User: How does this nanobody sit on its target, NGG1p interacting factor NIF3?

Target: MFKIIFFCPLEDTEKVKNALFEIGAGKIGNYQECCFVTKGVGQFRPIVGATPSIGKVDKLEYVDEYKVEMVCKVELIETAIKALKKSHPYEEPAYEVYKIDIYGL

Starting design: EVQLVESGGGLVQAGGSLRLSCAASGFTVSTSWMYWYRQAPGKQRVVVASIDKNGSIAYSNSVKGRFTISRDNAKNTVYLQMNSLKPEDTAVYYCARRHRSRYGETWHWGQGTQVTVSS

The two are predicted to dock like this:
Amino acid sequence: MFKIIFFCPLEDTEKVKNALFEIGAGKIGNYQECCFVTKGVGQFRPIVGATPSIGKVDKLEYVDEYKVEMVCKVELIETAIKALKKSHPYEEPAYEVYKIDIYGL
Amino acid sequence: EVQLVESGGGLVQAGGSLRLSCAASGFTVSTSWMYWYRQAPGKQRVVVASIDKNGSIAYSNSVKGRFTISRDNAKNTVYLQMNSLKPEDTAVYYCARRHRSRYGETWHWGQGTQVTVSS
Repeated sequence: MFKIIFFCPLEDTEKVKNALFEIGAGKIGNYQECCFVTKGVGQFRPIVGATPSIGKVDKLEYVDEYKVEMVCKVELIETAIKALKKSHPYEEPAYEVYKIDIYGL
Repeated sequence: EVQLVESGGGLVQAGGSLRLSCAASGFTVSTSWMYWYRQAPGKQRVVVASIDKNGSIAYSNSVKGRFTISRDNAKNTVYLQMNSLKPEDTAVYYCARRHRSRYGETWHWGQGTQVTVSS
């Protein structure tokens, strides 16, 4: 079992999570469309060589975003990542995939 | 370094055709949002055609049915096939790349290629 975690602009989050649900991510037993969404603040500090469209070199910047978490079966993970990349508004979406043990499932 | 180099512009009679090329370096065209813009004399630069990172294509109403955007991933090149050209199509044509990430949005532009359509 995998945990998929991705970060998304507020206005695009429903589209992206629904694209993952359509390929079968977020299924737990007899429940589908299972995820957890956290509104948060991403931060970064551009350094020399960055070409930021927001902020300035060596200035700490903040961005509002949703963090979305859902489980995904091993056999679906490659299809899920393709669906994530296709539906996401960014050319380089921020995401992570963790291998997880589900004890008692 | 990201670079975009347009070519294929020139003088053409109304009703004629031209094919513009945009050779890209410093990034991969096949996974990028690529655009053709044009700027007529004394006017603002406006979008003509786009192909998104998934290969989905859009056109402005003024060129729909006459212009075709395409890409050659092996050559890292974007094309604009312009058919049934009109004097109104006279402009400098620019290739552009839109890059979005959680760090913001960046645009890269070519230097442009002149298209002149004579009546």

Advisor: Mostly through CDR3 and CDR2. In CDR3, R97, H99 and R100 gather around target E91, R102 forms a salt bridge with target E65, and Y103 rests on target F44. In CDR2, K53 and N54 hydrogen-bond to the target backbone around K85 to H88, where a helix gives way to a loop. CDR1 adds a bond from the W33 backbone to target E91. Numbering is sequential along each chain, not an antibody scheme. All structures and mutation effects here are computed rather than measured.

User: Would S32A with Y103H make the binder better?

Advisor: Probably not; predicted binding looks unchanged, so the starting design stays. Binder position 32 only grazes target E91 either way. Histidine keeps a flat ring against target F44, which may be why it can replace tyrosine. New salt bridges from binder R100 to target E11 and D12 bring no net gain.

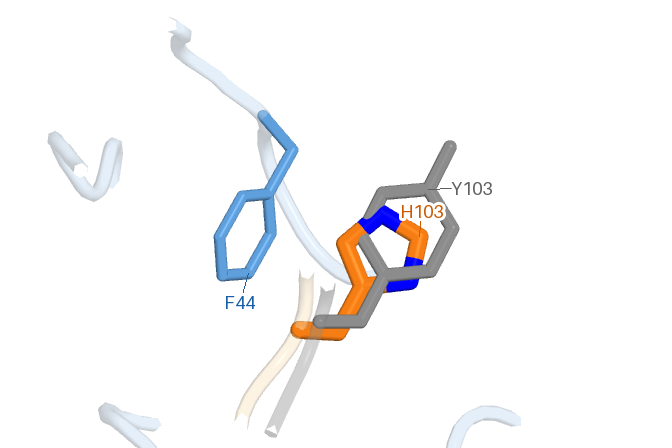
Y103H beside target F44, with the old side chain gray, the new one orange and target residues blue. Dashes in these pictures mark polar contacts in a single prediction; the discussion ignores those that don't recur across predictions.

User: Would you keep or drop a variant with N54D and H99N?

Advisor: Drop it; predicted binding suffers. Binder N54 normally bonds to the backbone of target K86, and binder H99 to target E91. Aspartate cannot donate that first bond, and asparagine may fall short of the second, but no reliable pose emerges to show which matters.

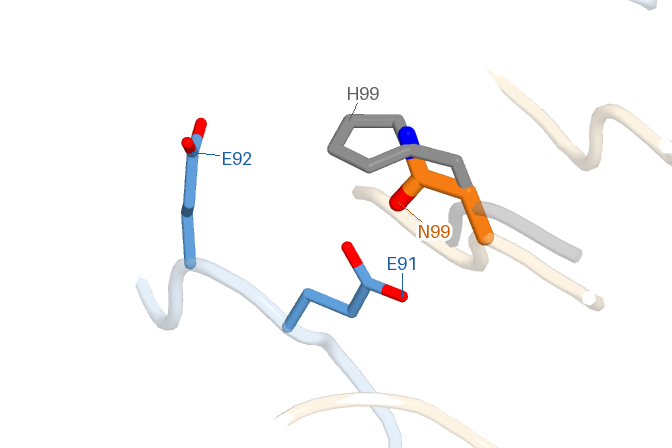
H99N with target E91 and E92.

User: Is S101V tolerated without loss of predicted affinity?

Advisor: No, affinity is expected to fall. The serine only brushes target Y90, and the valine design cannot be placed with confidence, so contacts don't explain the loss. Perhaps a branched side chain distorts CDR3.

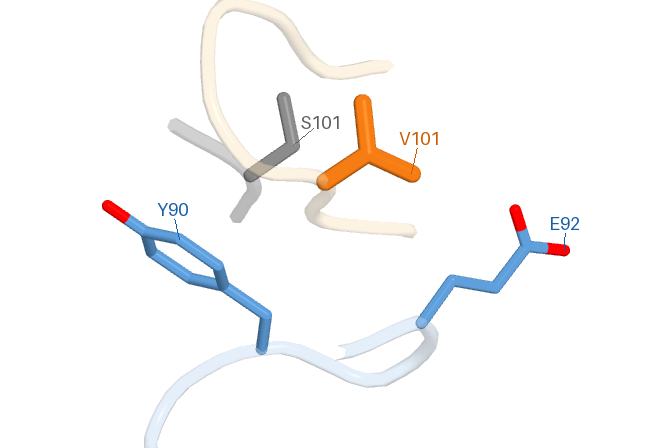
S101V near target Y90 and E92.

User: Would N54Y with R100A bind better or worse than the best design so far?

Advisor: Worse, by prediction, and its pose is uncertain. The pair removes both the amide that bonds to target K86 and the long side chain lying against target Y90. Either could be responsible.

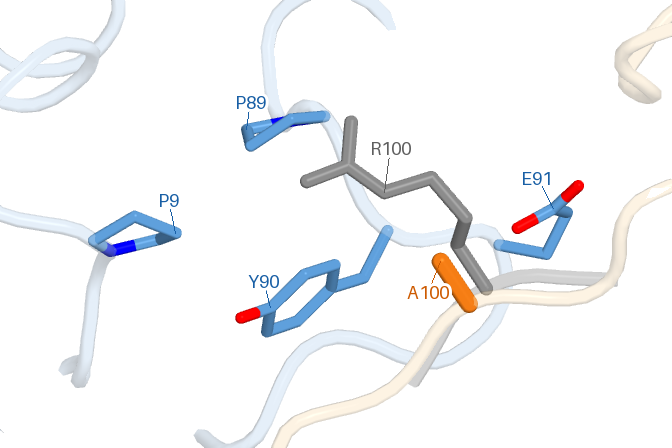
R100A with target P89, Y90 and E91.

User: Would R102G improve the binder?

Advisor: Probably not; it looks worse. The arginine pairs with target E65 and lies against target Y90 and A94. Glycine offers neither charge nor bulk and may loosen the loop, though there is no dependable pose to check.

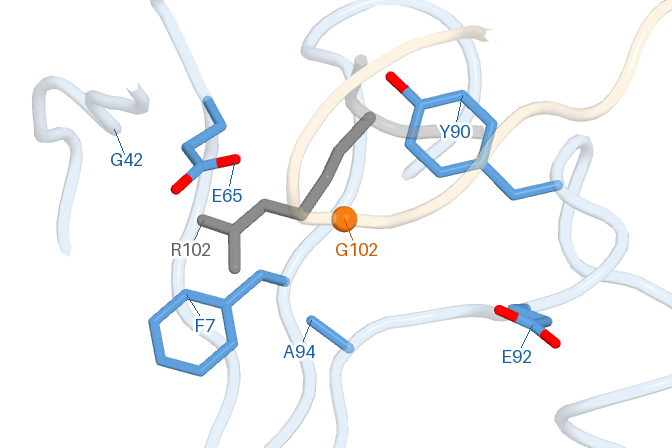
R102G with target F7, E65, Y90 and A94.

User: Would you keep S56K or drop it?

Advisor: Keep it; predicted binding improves greatly, making this the best design so far. Neither serine nor lysine at this CDR2 position touches the target steadily, so direct contacts don't explain it. Elsewhere, binder R100 gains a bond to the target P89 backbone and a salt bridge with target E91. The effect may be indirect, or extra positive charge may suit this acidic site.

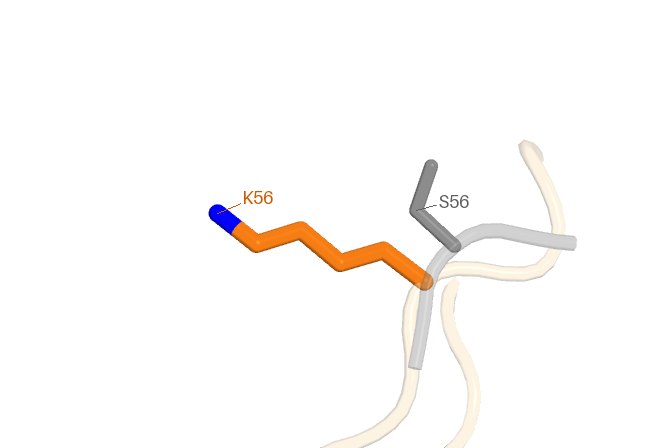
S56K, with no target residue close enough to draw.

User: On top of S56K, are N54Y and T106N tolerated?

Advisor: No, much predicted affinity is lost. Binder position 106 still bonds to the target T51 backbone. The tyrosine, however, leaves target K86 for K15 and S87, and neighboring binder K53 loses contacts with target K86, Y90 and E91. The ring may displace CDR2, though this pair doesn't isolate it.

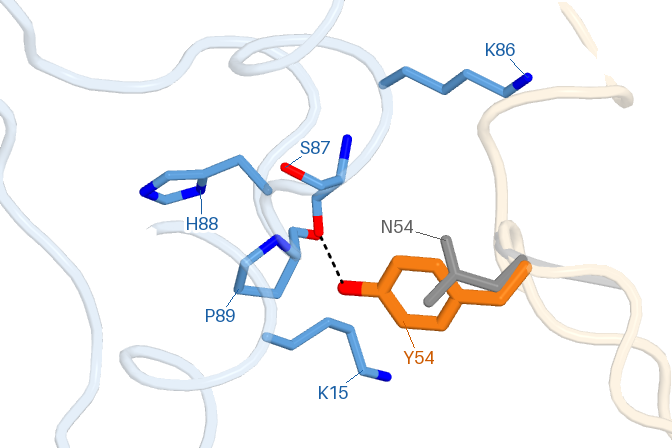
N54Y near target K15, K86 and S87, with the old binder laid onto the new pose.

User: Would W33K with G104S bind better or worse than the best design so far?

Advisor: Better, the prediction says, so both join S56K. In CDR3, glycine only skims target S53 and I54, whereas serine brings a hydroxyl and bonds to target T51, including its backbone. Binder position 33 hardly meets target E91 before or after. Binder H99 and S101 also settle against target E92, and binder Y103 against target G42. The serine has the visible new bonds, but either mutation may contribute.

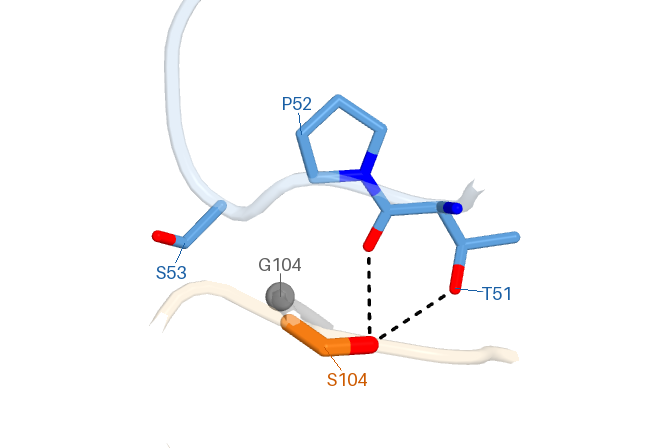
G104S beside target T51, P52 and S53, with the old binder laid onto the new pose.

User: Would adding A58S make the binder better?

Advisor: Probably not; it looks unchanged and isn't carried forward. Neither residue at this CDR2 position makes lasting contact with the target, so the hydroxyl presumably has little to do.

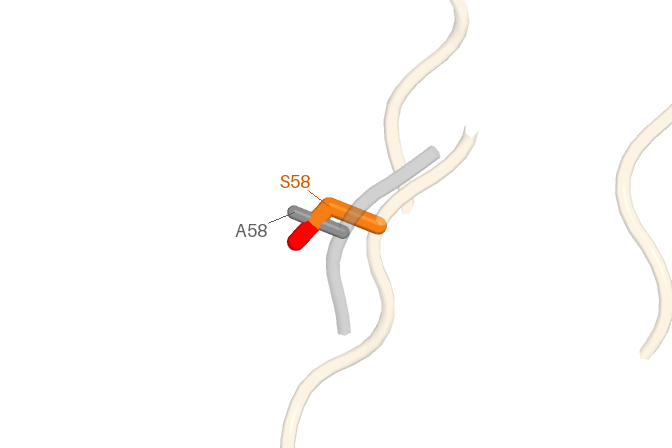
A58S, with no target residue near enough to show.

User: Keep or drop K53V with N54D?

Advisor: Drop it; predicted binding suffers badly. Binder K53 bonds to the backbone of target K85, K86 and H88, and carbonyls at a helix end generally welcome positive charge. Valine loses those bonds. Aspartate still leans on target K86 but no longer bonds to it. Together they probably undo the CDR2 anchor.

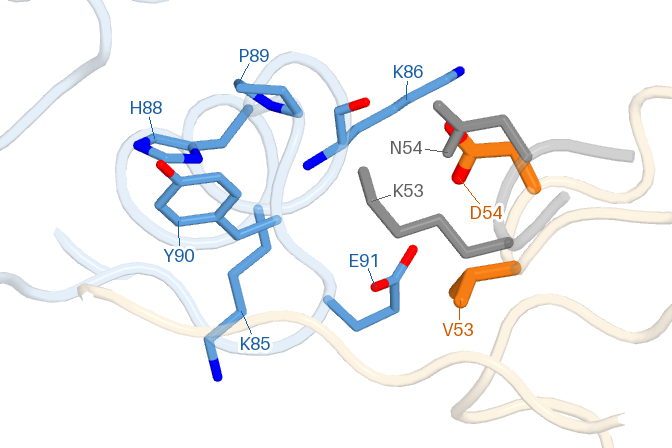
K53V and N54D with target K85, K86, H88 and E91.

User: Are K33W and H99R tolerated together?

Advisor: No, computed affinity drops sharply. The restored tryptophan, like the lysine, only grazes target E91. Arginine forms a salt bridge with target E92 but gives up histidine's packing against target E91. Binder R100 gains a salt bridge too, so the contacts don't readily explain so large a loss.

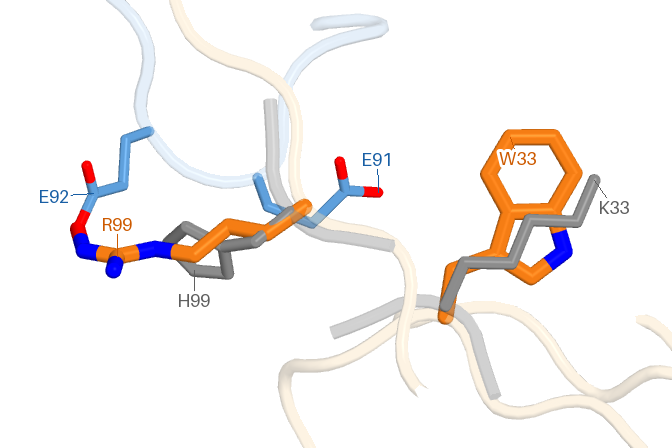
H99R and K33W with target E91 and E92.

User: Would T31N with Y103T bind better or worse than the best design so far?

Advisor: Worse, as modelled. Binder position 31 stays at the fringe of target E91. Binder Y103 covers target G42, F44 and V63 and bonds to target E65; of these, threonine keeps only F44, though the backbone bonds to target S53 survive. Binder S104 also loses its bonds to target T51. The missing ring is the likelier cause.

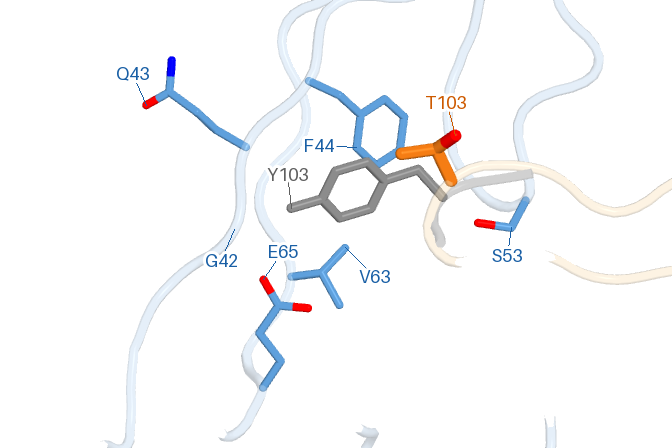
Y103T with target G42, F44, S53, V63 and E65.

User: Would H99L with S104G make a better binder?

Advisor: Probably not; it looks worse. Leucine still rests against target E91 and E92 but cannot make histidine's hydrogen bond to E92, while glycine gives up the bonds to target T51. Packing alone seems insufficient, though the two effects can't be separated.

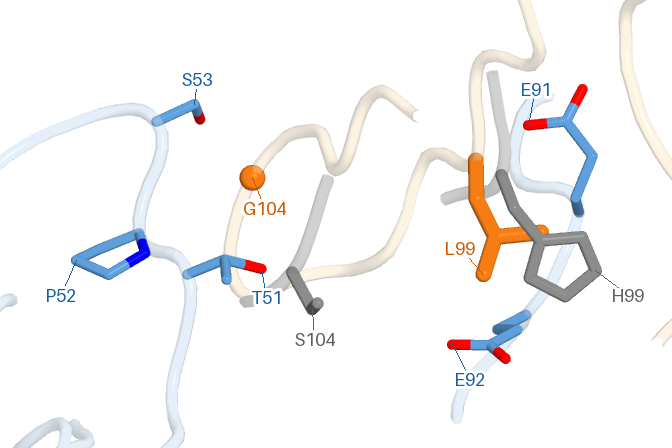
H99L and S104G with target T51, S53, E91 and E92.

User: Would you keep R98Y with S101G?

Advisor: Either way; predicted binding doesn't shift, and the best design so far stands. Binder position 98 scarcely reaches target E91 in either form. Glycine loses serine's packing on target E92, while binder R100 trades a bond to target P89 for one to Y90. Neither replaced side chain appears essential.

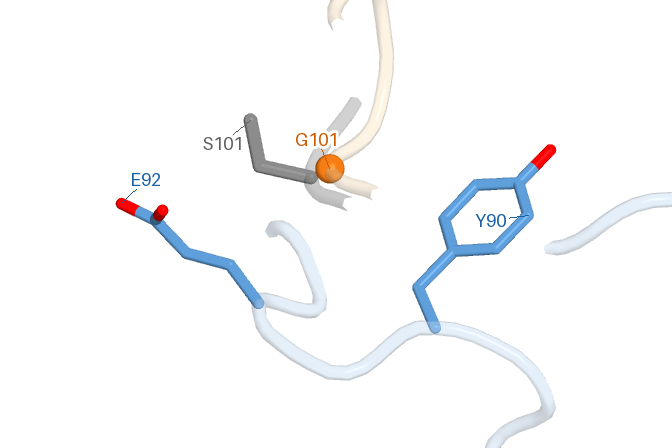
S101G near target Y90 and E92.

User: Is R102T tolerated without loss of predicted affinity?

Advisor: No, the predicted loss is large. Arginine stretches along target F7 and A94 to pair with target E65, whereas threonine makes only glancing contact. As with glycine, the site seems to miss both length and positive charge.

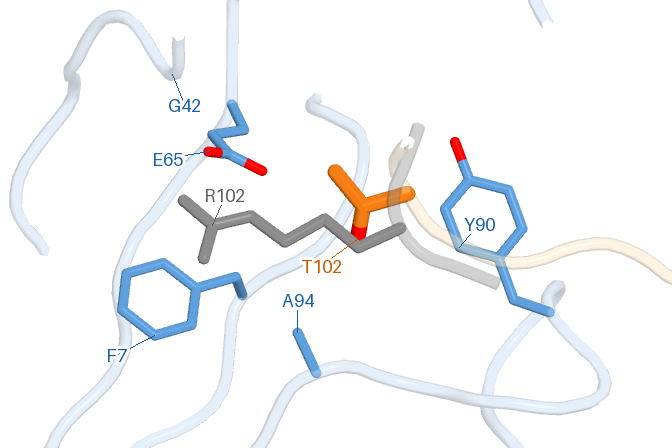
R102T with target F7, E65 and A94.

User: Would H99R alone bind better or worse than the best design so far?

Advisor: It is expected to bind worse. Arginine stays against target E91 and E92 and turns the E92 hydrogen bond into a salt bridge, so the contacts give no clear reason; the compact polar ring may simply fit better. The loss is smaller than with K33W added, suggesting that binder K33 helps, at least alongside this arginine.

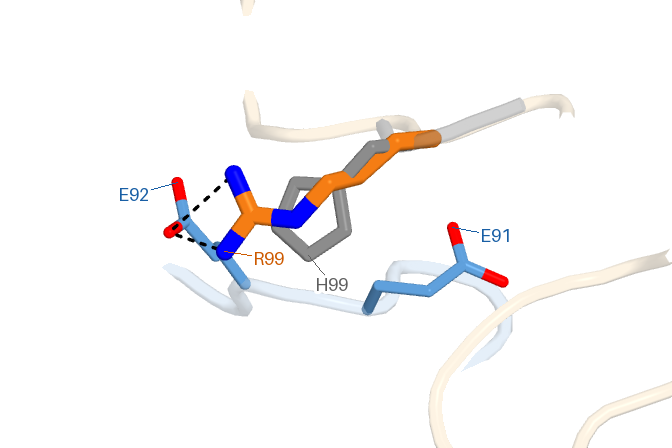
H99R beside target E91 and E92.

User: Would N54F make the binder better?

Advisor: Probably not; it looks worse. Phenylalanine cannot bond to the target K86 backbone and lies against target K15, S87 and P89 instead. Binder K53 also lets go of target K86 and E91, while gaining a bond to the target Y90 backbone. This echoes the tyrosine and suggests that large rings here shift CDR2.

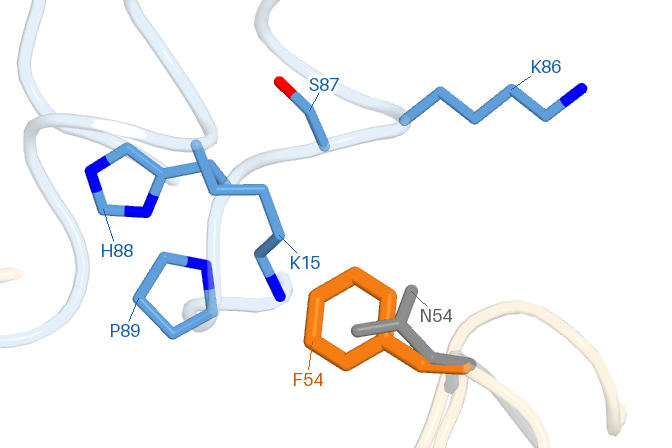
N54F near target K15, K86, S87 and P89, with the old binder laid onto the new pose.

User: Which design is best overall?

Advisor: The one carrying W33K, S56K and G104S. It has a confidently modelled interface and is predicted to bind far better than the start.

Final design: EVQLVESGGGLVQAGGSLRLSCAASGFTVSTSKMYWYRQAPGKQRVVVASIDKNGKIAYSNSVKGRFTISRDNAKNTVYLQMNSLKPEDTAVYYCARRHRSRYSETWHWGQGTQVTVSS

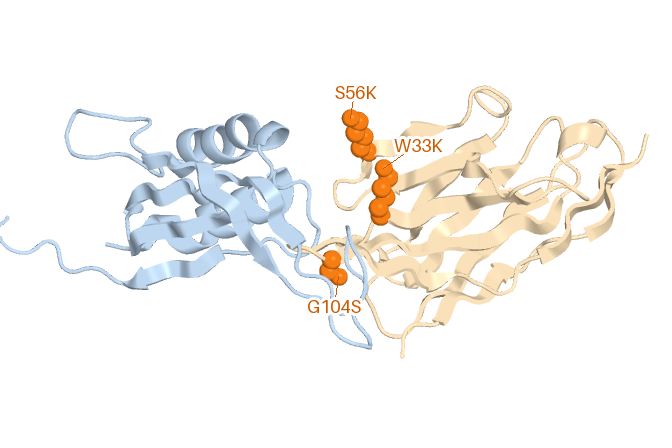
The final complex, with the target pale blue, the binder pale orange and side chains that differ from the start as orange spheres.

User: So what does this target want from a binder?

Advisor: In CDR2, the predictions favor hydrogen-bond donors facing the target's helix end: a positive lysine at 53 and a small amide at 54.

In CDR3, they favor H99 against target E91 and E92, R100 along target P89 to E92, and a long, positive R102 reaching target E65. Binder position 103 suits a ring over target F44, and 104 a small hydroxyl beside target T51, although that serine's gain comes paired with K33. Lysine at binder position 56 is strongly favored despite having no steady contact.

They argue against shortening binder R102, putting arginine at 99 or valine at 101, and placing large rings at 54. Designs that strip the donors from 53 and 54 also fare poorly, and an extra salt bridge is no assurance of better predicted binding.